# A minibinder at the edges of a Vibrio beta-barrel

The starting design was a 63-residue minibinder with one strand and two helices, set against an outer membrane beta-barrel protein from Vibrio. All structures and binding changes here were computed, not observed in an experiment.

Target sequence: MMTARQQKLFVGYQFNDYFAIEGSLGGYDAIDGSYVSIGDMTFLATQAKGILPIGDRFNLFVKGGIAYFGAEFKTSYATVSDEAITGMYGAGAEFAISKNIKLSAEFDYIRPELEVVKIGNETLSVESDITTLSLGLSYHF

Starting binder: QDPPPYLGVQVDKDNPEKLIELAKLMVEIVREFRKDDDDDDEDEVEEQVIAAAYAVVAAAKAN

Co-folded model of the target and the binder:
């Protein structure tokens, strides 16, 4: 299980009090090793969001969907790119601080299937669970 | 009007300062989508978004 610095921009459409669809574009910071660097990972994702209202301003939610990941692997001599499609899931809470603005805290889980991490002269496939605890802000038009 | 879309930004808890950068981008995007409105109240909402971002950063650093 690996945690990394994450950022994302998302758009969504809330169809009712209980259901929304979100699309997101984001990434994770590069990971450097002694002989191999994994470059920035970029993702494009679509998720369905289930919402449980608790009171007037507090919602719990879950999300599930798919993400398209791209990553670069850098060595002293070459850069190699790989791409994968994986499930992306989340759960969290959001709080309306005004009629247009919500704060959120979210636990996200993804398992990208990236096949190349080089250690020394050997190539290894890596399937790593990425979990992230995140803080967010949203503007509702 | 139909339920409106929403736009947001999210960062991991270990890099909260990035949230301020993304909040500014979010405000610029919101401003572009609302150019056709003739309402100055939008500046107050935009200021609230930025203030909320700074408040989140301050809370994250206190922990």
């Amino acid at each position: 299980m690996m945690t990394a610095r994450q950022q994302k921009l998302f758009v969504g459409y809330q169809f009712n009090d209980y259901f929304a669809i979100e699309g997101s574009l984001g990434g994770y910071d590069a990971i450097d090793g002694s002989y191999v660097s994994i470059g920035d990972m970029t993702f494009l994702a679509t998720q369905a969001k289930g919402i449980l209202p608790i009171g007037d301003r507090f919602n719990l939610f879950v999300k599930g969907g798919i993400a398209y990941f791209g990553a670069e692997f850098k060595t002293s001599y070459a850069t190699v790119s790989d791409e994968a499609i994986t499930g992306m899931y989340g759960a969290g809470a959001e709080f309306a601080i005004s009629k247009n603005i919500k704060l959120s805290a979210e636990f996200d889980y993804i398992r990208p299937e990236l096949e190349v991490v080089k250690i020394g002269n050997e190539t290894l496939s890596v399937e790593s669970d990425i979990t992230t605890l995140s803080l967010g802000l949203s503007y509702h038009f | 009007q139909d339920p409106p879309p929403y736009l947001g930004v999210q960062v991991d808890k270990d890099n909260p300062e990035k949230l301020i950068e993304l909040a500014k981008l979010m405000v610029e995007i919101v401003r572009e989508f609302r150019k056709d409105d003739d309402d100055d109240d939008e500046d107050e909402v935009e200021e609230q978004v930025i203030a909320a971002a700074y408040a989140v950063v301050a809370a994250a650093k206190a922990n």

The binder's strand lay between the target's first and last strands, making backbone hydrogen bonds to both. On one face of this shared sheet, binder Tyr6 and Gln10 reached the target's acidic Glu22 and Asp108. On the other, the helices covered a largely hydrophobic patch that included target Leu135, Leu137, Tyr139 and Phe141. Each mutant of the binder was compared with the incumbent, the best design up to that point.

## The strand and its hydrophobic neighbors

Introducing leucine 7 to valine, asparagine 15 to glutamate and valine 49 to isoleucine improved predicted binding. Binder Val7 traded target Leu9 for Val11 and Phe141, binder Glu15 settled against target Arg5, and binder Ile49 shifted from target Ile101 to Tyr139. Valine's preference for strands may have helped, though no replacement was isolated. All three were kept.

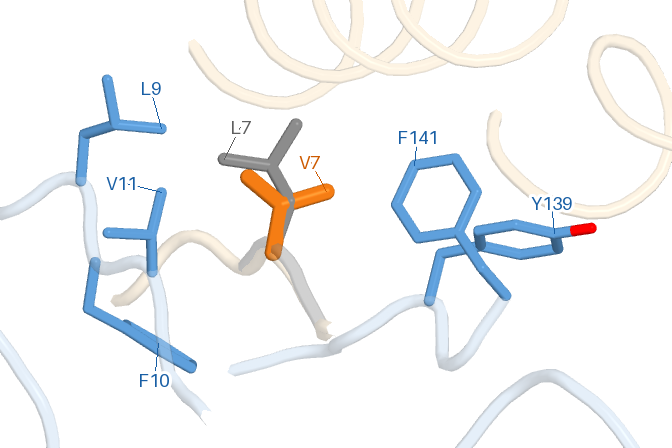
Leucine 7 to valine, with the old side chain gray, the new one orange, and target residues including Leu9, Val11 and Phe141 blue. Each close-up shows one of several predicted models, with close polar atoms joined by dashes; the discussion ignores those that don't recur across predictions.

Proline 5 to isoleucine with phenylalanine 33 to isoleucine was predicted to bind better than the new incumbent. Binder Ile5 added side-chain contact with target Phe141, which binder Ile33 still touched, and binder Pro4 gained a backbone hydrogen bond to target Gln14. Removing a proline plausibly let the strand pair further. Both replacements were carried forward.

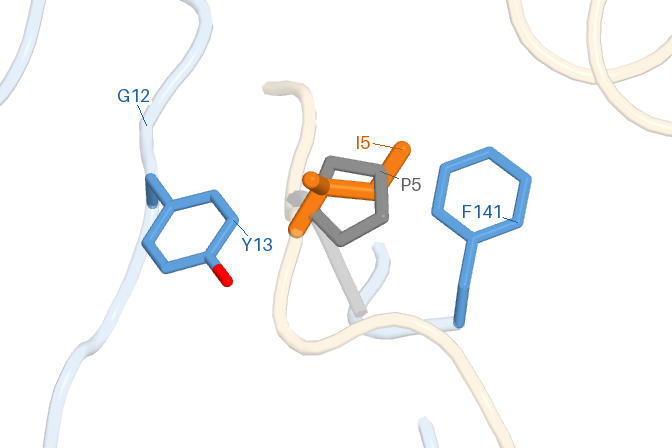
Proline 5 to isoleucine, beside target Tyr13 and Phe141.

The binder with valine 11 to tyrosine and lysine 13 to isoleucine underperformed the incumbent in predicted binding. Its Tyr11 reached target Gln7 and its Ile13 kept the lysine's contacts, but its Val9 stopped packing against target Leu9 and Leu137. The cost may therefore have arisen further along the strand.

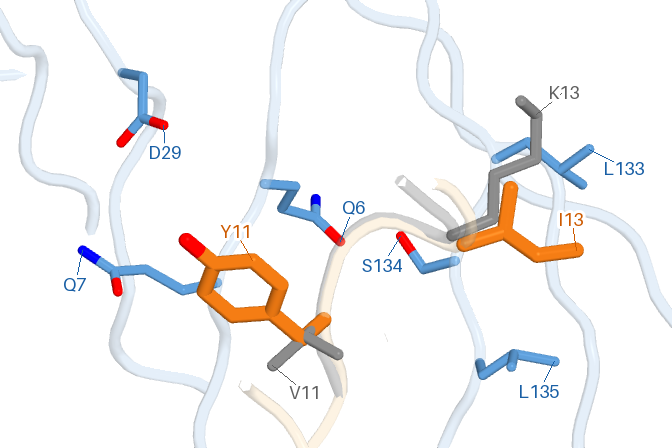
Valine 11 to tyrosine and lysine 13 to isoleucine, near target Gln7, Leu133 and Leu135.

Isoleucine 5 to alanine, leucine 19 to phenylalanine and isoleucine 29 to phenylalanine sent computed binding sharply downward. Binder Ala5 kept its backbone pairing but no longer lay against target Tyr13 and Phe141, and binder Phe29 left target Leu9. The wider reach of binder Phe19, across target Leu135 to Leu137, apparently could not compensate.

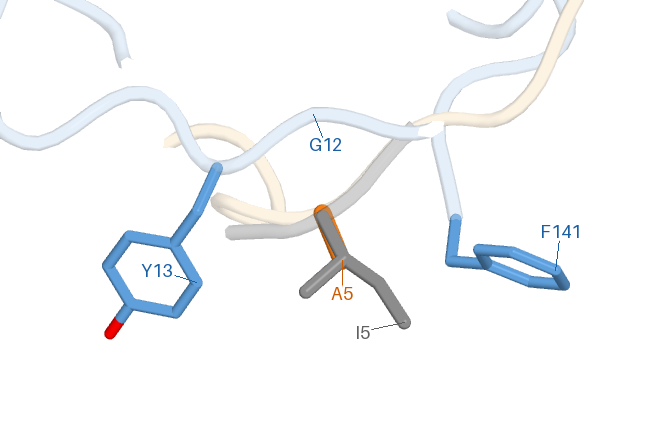
Isoleucine 5 to alanine, beside target Tyr13 and Phe141.

For modelled binding, valine 9 to threonine with valine 45 to arginine was detrimental. Binder Thr9 exchanged packing against target Leu9 and Leu137 for a hydrogen bond to the backbone of target Lys8, while binder Arg45 added one to target Tyr139. A hydroxyl was probably a poor substitute for a methyl between those leucines.

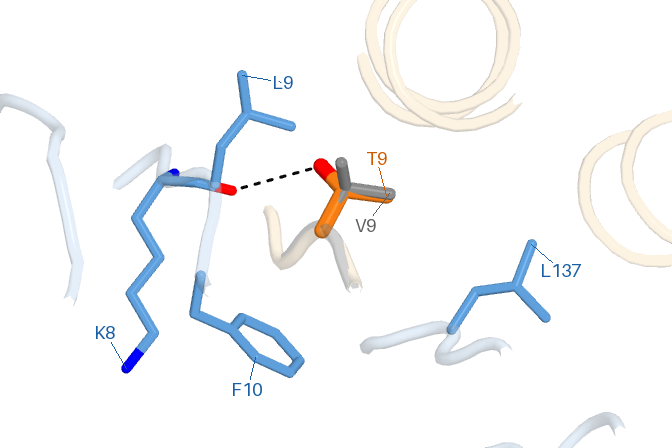
Valine 9 to threonine, among target Lys8, Leu9 and Leu137.

## Both faces of the sheet and the adjoining loop

After tyrosine 6 to histidine, aspartate 12 to asparagine and isoleucine 33 to proline, predicted affinity was greatly reduced. Binder His6 still hydrogen-bonded to target Glu22 but lost packing against it and target Ala20. Binder Pro33 let go of target Phe141 and may have distorted its own helix. New hydrogen bonds from binder Asn12 to target Ala4 and Thr132 did not rescue the mutant.

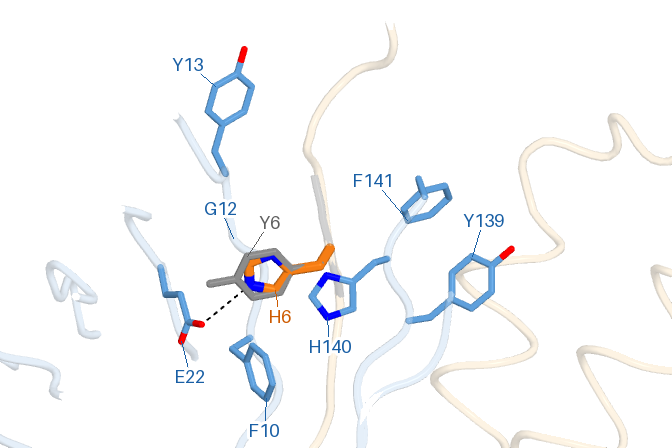
Tyrosine 6 to histidine, near target Phe10, Glu22 and His140.

Introducing valine 7 to glycine and leucine 25 to isoleucine brought a steep decline in expected binding. Binder Gly7 stayed paired with target Tyr139, and position 25 lost only a glancing contact. However, binder Val9 lost packing against target Leu137, as did binder Ile29 against target Leu9. Glycine's flexibility may have loosened the strand and its surroundings.

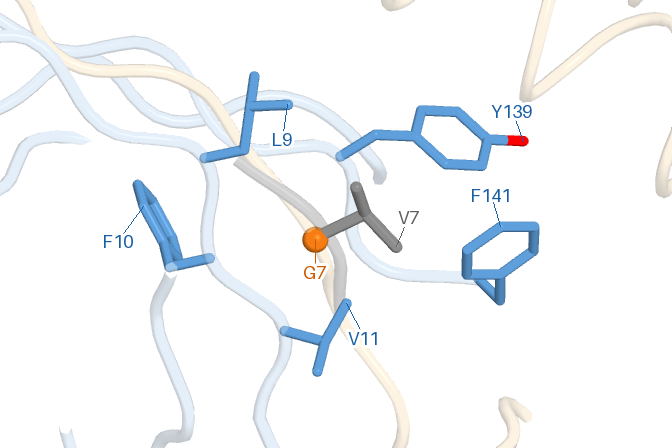
Valine 7 to glycine, near target Leu9, Val11 and Tyr139.

Lysine 13 to glutamine with glutamate 15 to leucine was predicted to bind worse than the incumbent. Binder Gln13 preserved the contacts with target Leu133 and Leu135. Binder Leu15 still rested against target Arg5 but could not form the glutamate's salt bridge, the likeliest source of the loss.

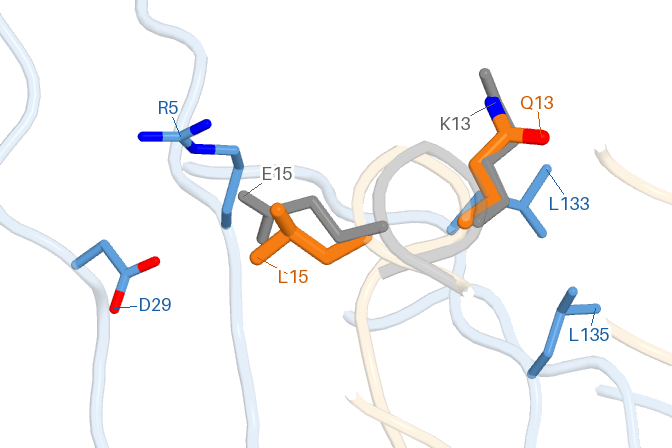
Lysine 13 to glutamine and glutamate 15 to leucine, with target Arg5, Asp29, Leu133 and Leu135.

The binder with lysine 13 to arginine and leucine 25 to histidine roughly matched the incumbent in computed binding and was not adopted. Its Arg13 lay against target Leu133 and Leu135, as the similarly long lysine had. Its His25 gave up a faint contact with target Leu9, suggesting that this contact mattered little.

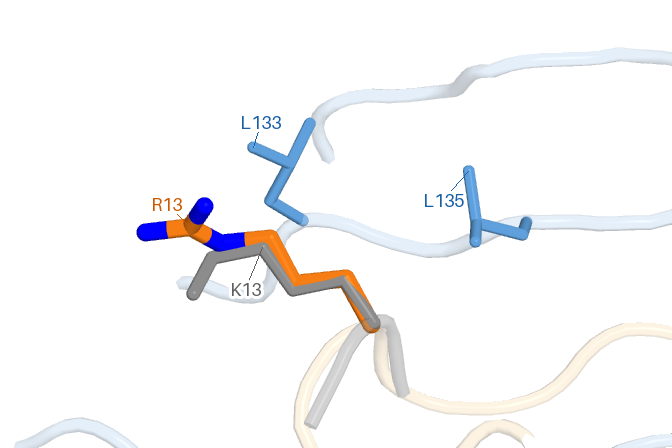
Lysine 13 to arginine, beside target Leu133 and Leu135.

Isoleucine 5 to valine with glycine 8 to histidine moved predicted binding downward. Binder Val5 kept the same partners, and binder His8 added packing against target Phe10 and Gly136 through Ser138. Yet binder Tyr6 lost target Phe10, and binder Val9 lost target Leu9, so the new ring may have crowded its neighbors.

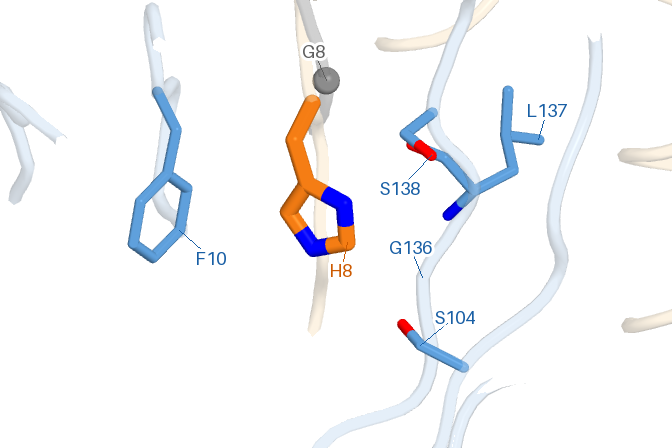
Glycine 8 to histidine, among target Phe10, Gly136, Leu137 and Ser138.

For expected binding, tyrosine 6 to methionine with alanine 53 to tryptophan was strongly detrimental. Binder Met6 lost the hydrogen bond to target Glu22 and the packing against target Phe10, Ala20 and Glu22. Binder Trp53 found no lasting partner on the target. Together with the histidine mutant, this suggested that the site suited tyrosine's combination of a broad ring and a polar tip.

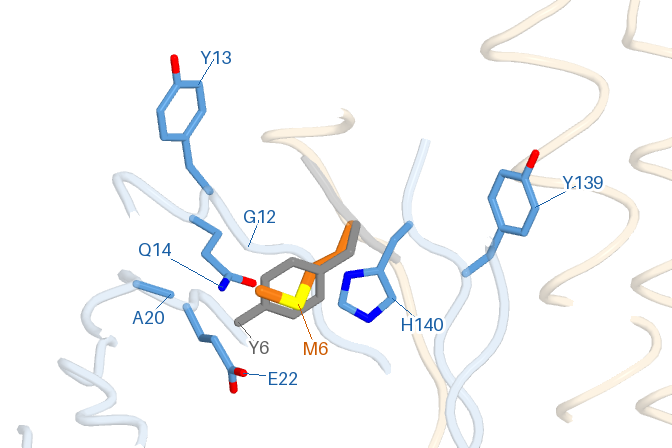
Tyrosine 6 to methionine, near target Gly12, Ala20, Glu22 and His140.

After valine 9 to leucine, glutamine 10 to glutamate and methionine 26 to leucine, modelled affinity was reduced. Binder Glu10 gained a salt bridge to target Lys8 but lost hydrogen bonds to target Gln6 and Asp108, and was probably repelled by target Glu106 and Asp108. Packing also thinned, as the binder's Leu9 side chain left target Leu9 and Leu137, and binder Leu26 retained only target Leu137.

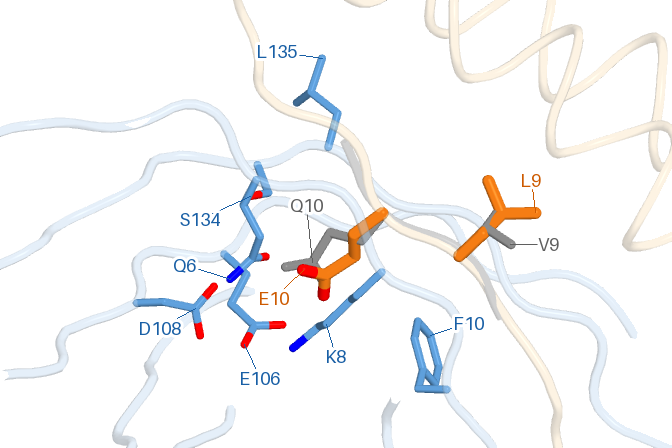
Glutamine 10 to glutamate and valine 9 to leucine, near target Lys8, Glu106 and Asp108.

## The helices over the target's last strand

Introducing lysine 18 to asparagine, methionine 26 to valine, valine 56 to glycine and alanine 60 to proline lowered predicted binding. Binder Asn18 lost target Gln7, binder Val26 only grazed target Leu137 and Tyr139, and binder Gly56 scarcely reached target Leu103 and Leu135. Glycine and proline may also have destabilized the second helix.

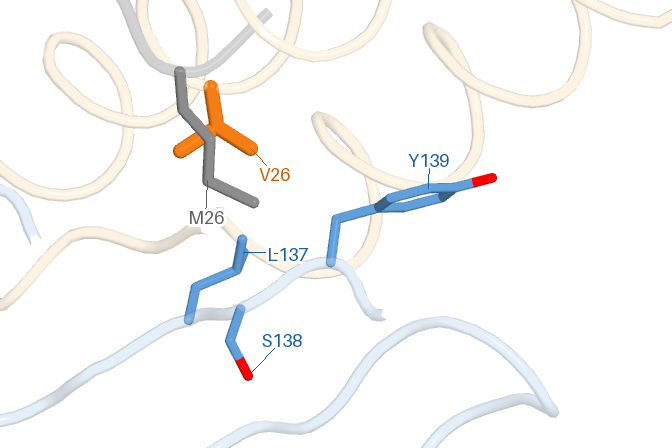
Methionine 26 to valine, over target Leu137, Ser138 and Tyr139.

Arginine 34 to lysine, glutamate 42 to glycine, glutamine 48 to glutamate and valine 56 to isoleucine together gave better computed binding than the incumbent. Binder Ile56 added target Leu137 to its contacts with target Leu103 and Leu135, while binder Glu48 hydrogen-bonded to target Ser98 and leaned on target Ile101. These gains perhaps outweighed the hydrogen bond to target Tyr139 lost at binder position 34. Binder Gly42 made no stable target contact. All four were kept.

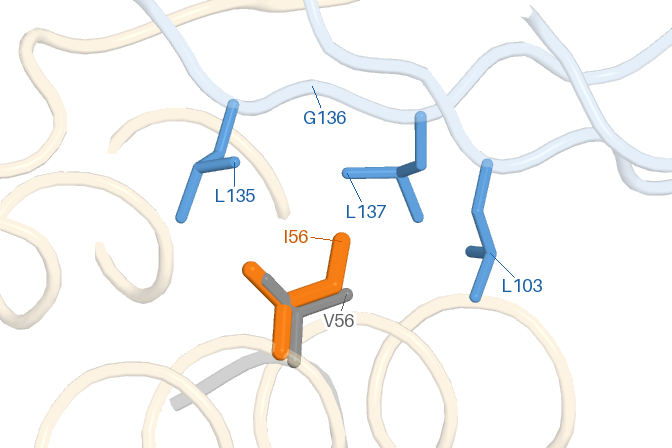
Valine 56 to isoleucine, against target Leu103, Leu135 and Leu137.

The binder with aspartate 36 to alanine and aspartate 38 to glycine was predicted to outbind that incumbent, and replaced it. Neither position held a target contact before or after, so direct contacts did not explain the gain. Less crowding of negative charge may have settled the end of the first helix, where binder Lys34 now packed against and hydrogen-bonded to target Tyr139.

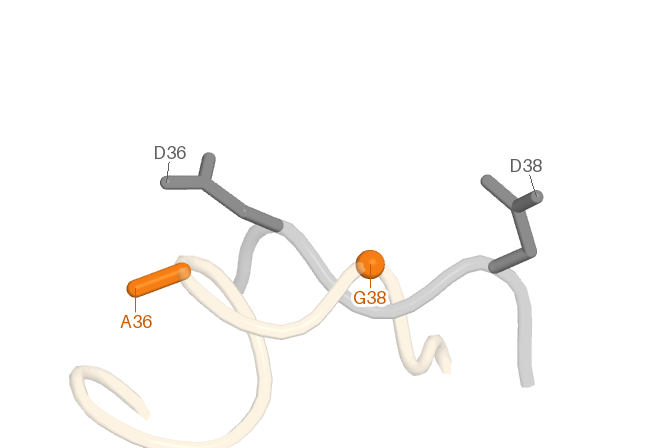
Aspartate 36 to alanine and aspartate 38 to glycine, with no target residue near enough to draw.

Leucine 25 to aspartate with methionine 26 to isoleucine shifted expected binding downward, leaving the incumbent in place. Methionine had spanned target Leu137, Ser138 and Tyr139, whereas binder Ile26 only brushed target Leu9 and Leu137. Like leucine and valine, it probably lacked the reach. Binder Asp25 lost a marginal contact with target Leu9, and its charge may have contributed.

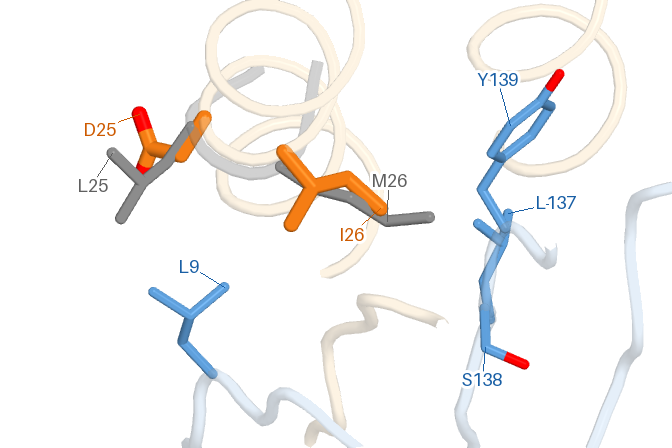
Methionine 26 to isoleucine and leucine 25 to aspartate, near target Leu9, Leu137, Ser138 and Tyr139.

## What the target wants from a binder

The best design was the mutant that added Ala36 and Gly38 to the binder's retained Ile5, Val7, Glu15, Ile33, Lys34, Gly42, Glu48, Ile49 and Ile56. It was predicted to bind far better than the start, with a confidently modelled interface.

Final binder: QDPPIYVGVQVDKDEPEKLIELAKLMVEIVREIKKADGDDDGDEVEEEIIAAAYAIVAAAKAN

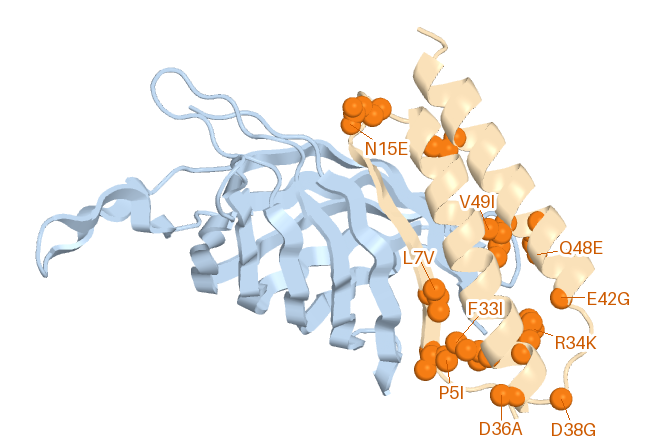
The whole final complex, with the target pale blue, the binder pale orange and side chains that differ from the start as orange spheres.

Because replacements came in groups, preferences at single positions remained inferences. The predictions favored a binder strand paired along both edges, with beta-branched hydrophobic residues at 5, 7 and 9. On its other face, they favored tyrosine at 6 for target Glu22, glycine at 8 to leave room, and neutral glutamine at 10 beside target Asp108. In the loop, they accepted lysine or arginine at 13 and preferred glutamate at 15 for target Arg5.

From the helices, the predictions favored methionine's long reach at 26, isoleucine at 56 against the target's leucines, and a hydrogen-bonding partner at 48 for target Ser98. They went against mutants that stripped the side chain from binder position 5, 7 or 56, put proline in a helix, shortened the side chain at 26, or brought negative charge up to target Glu106 and Asp108.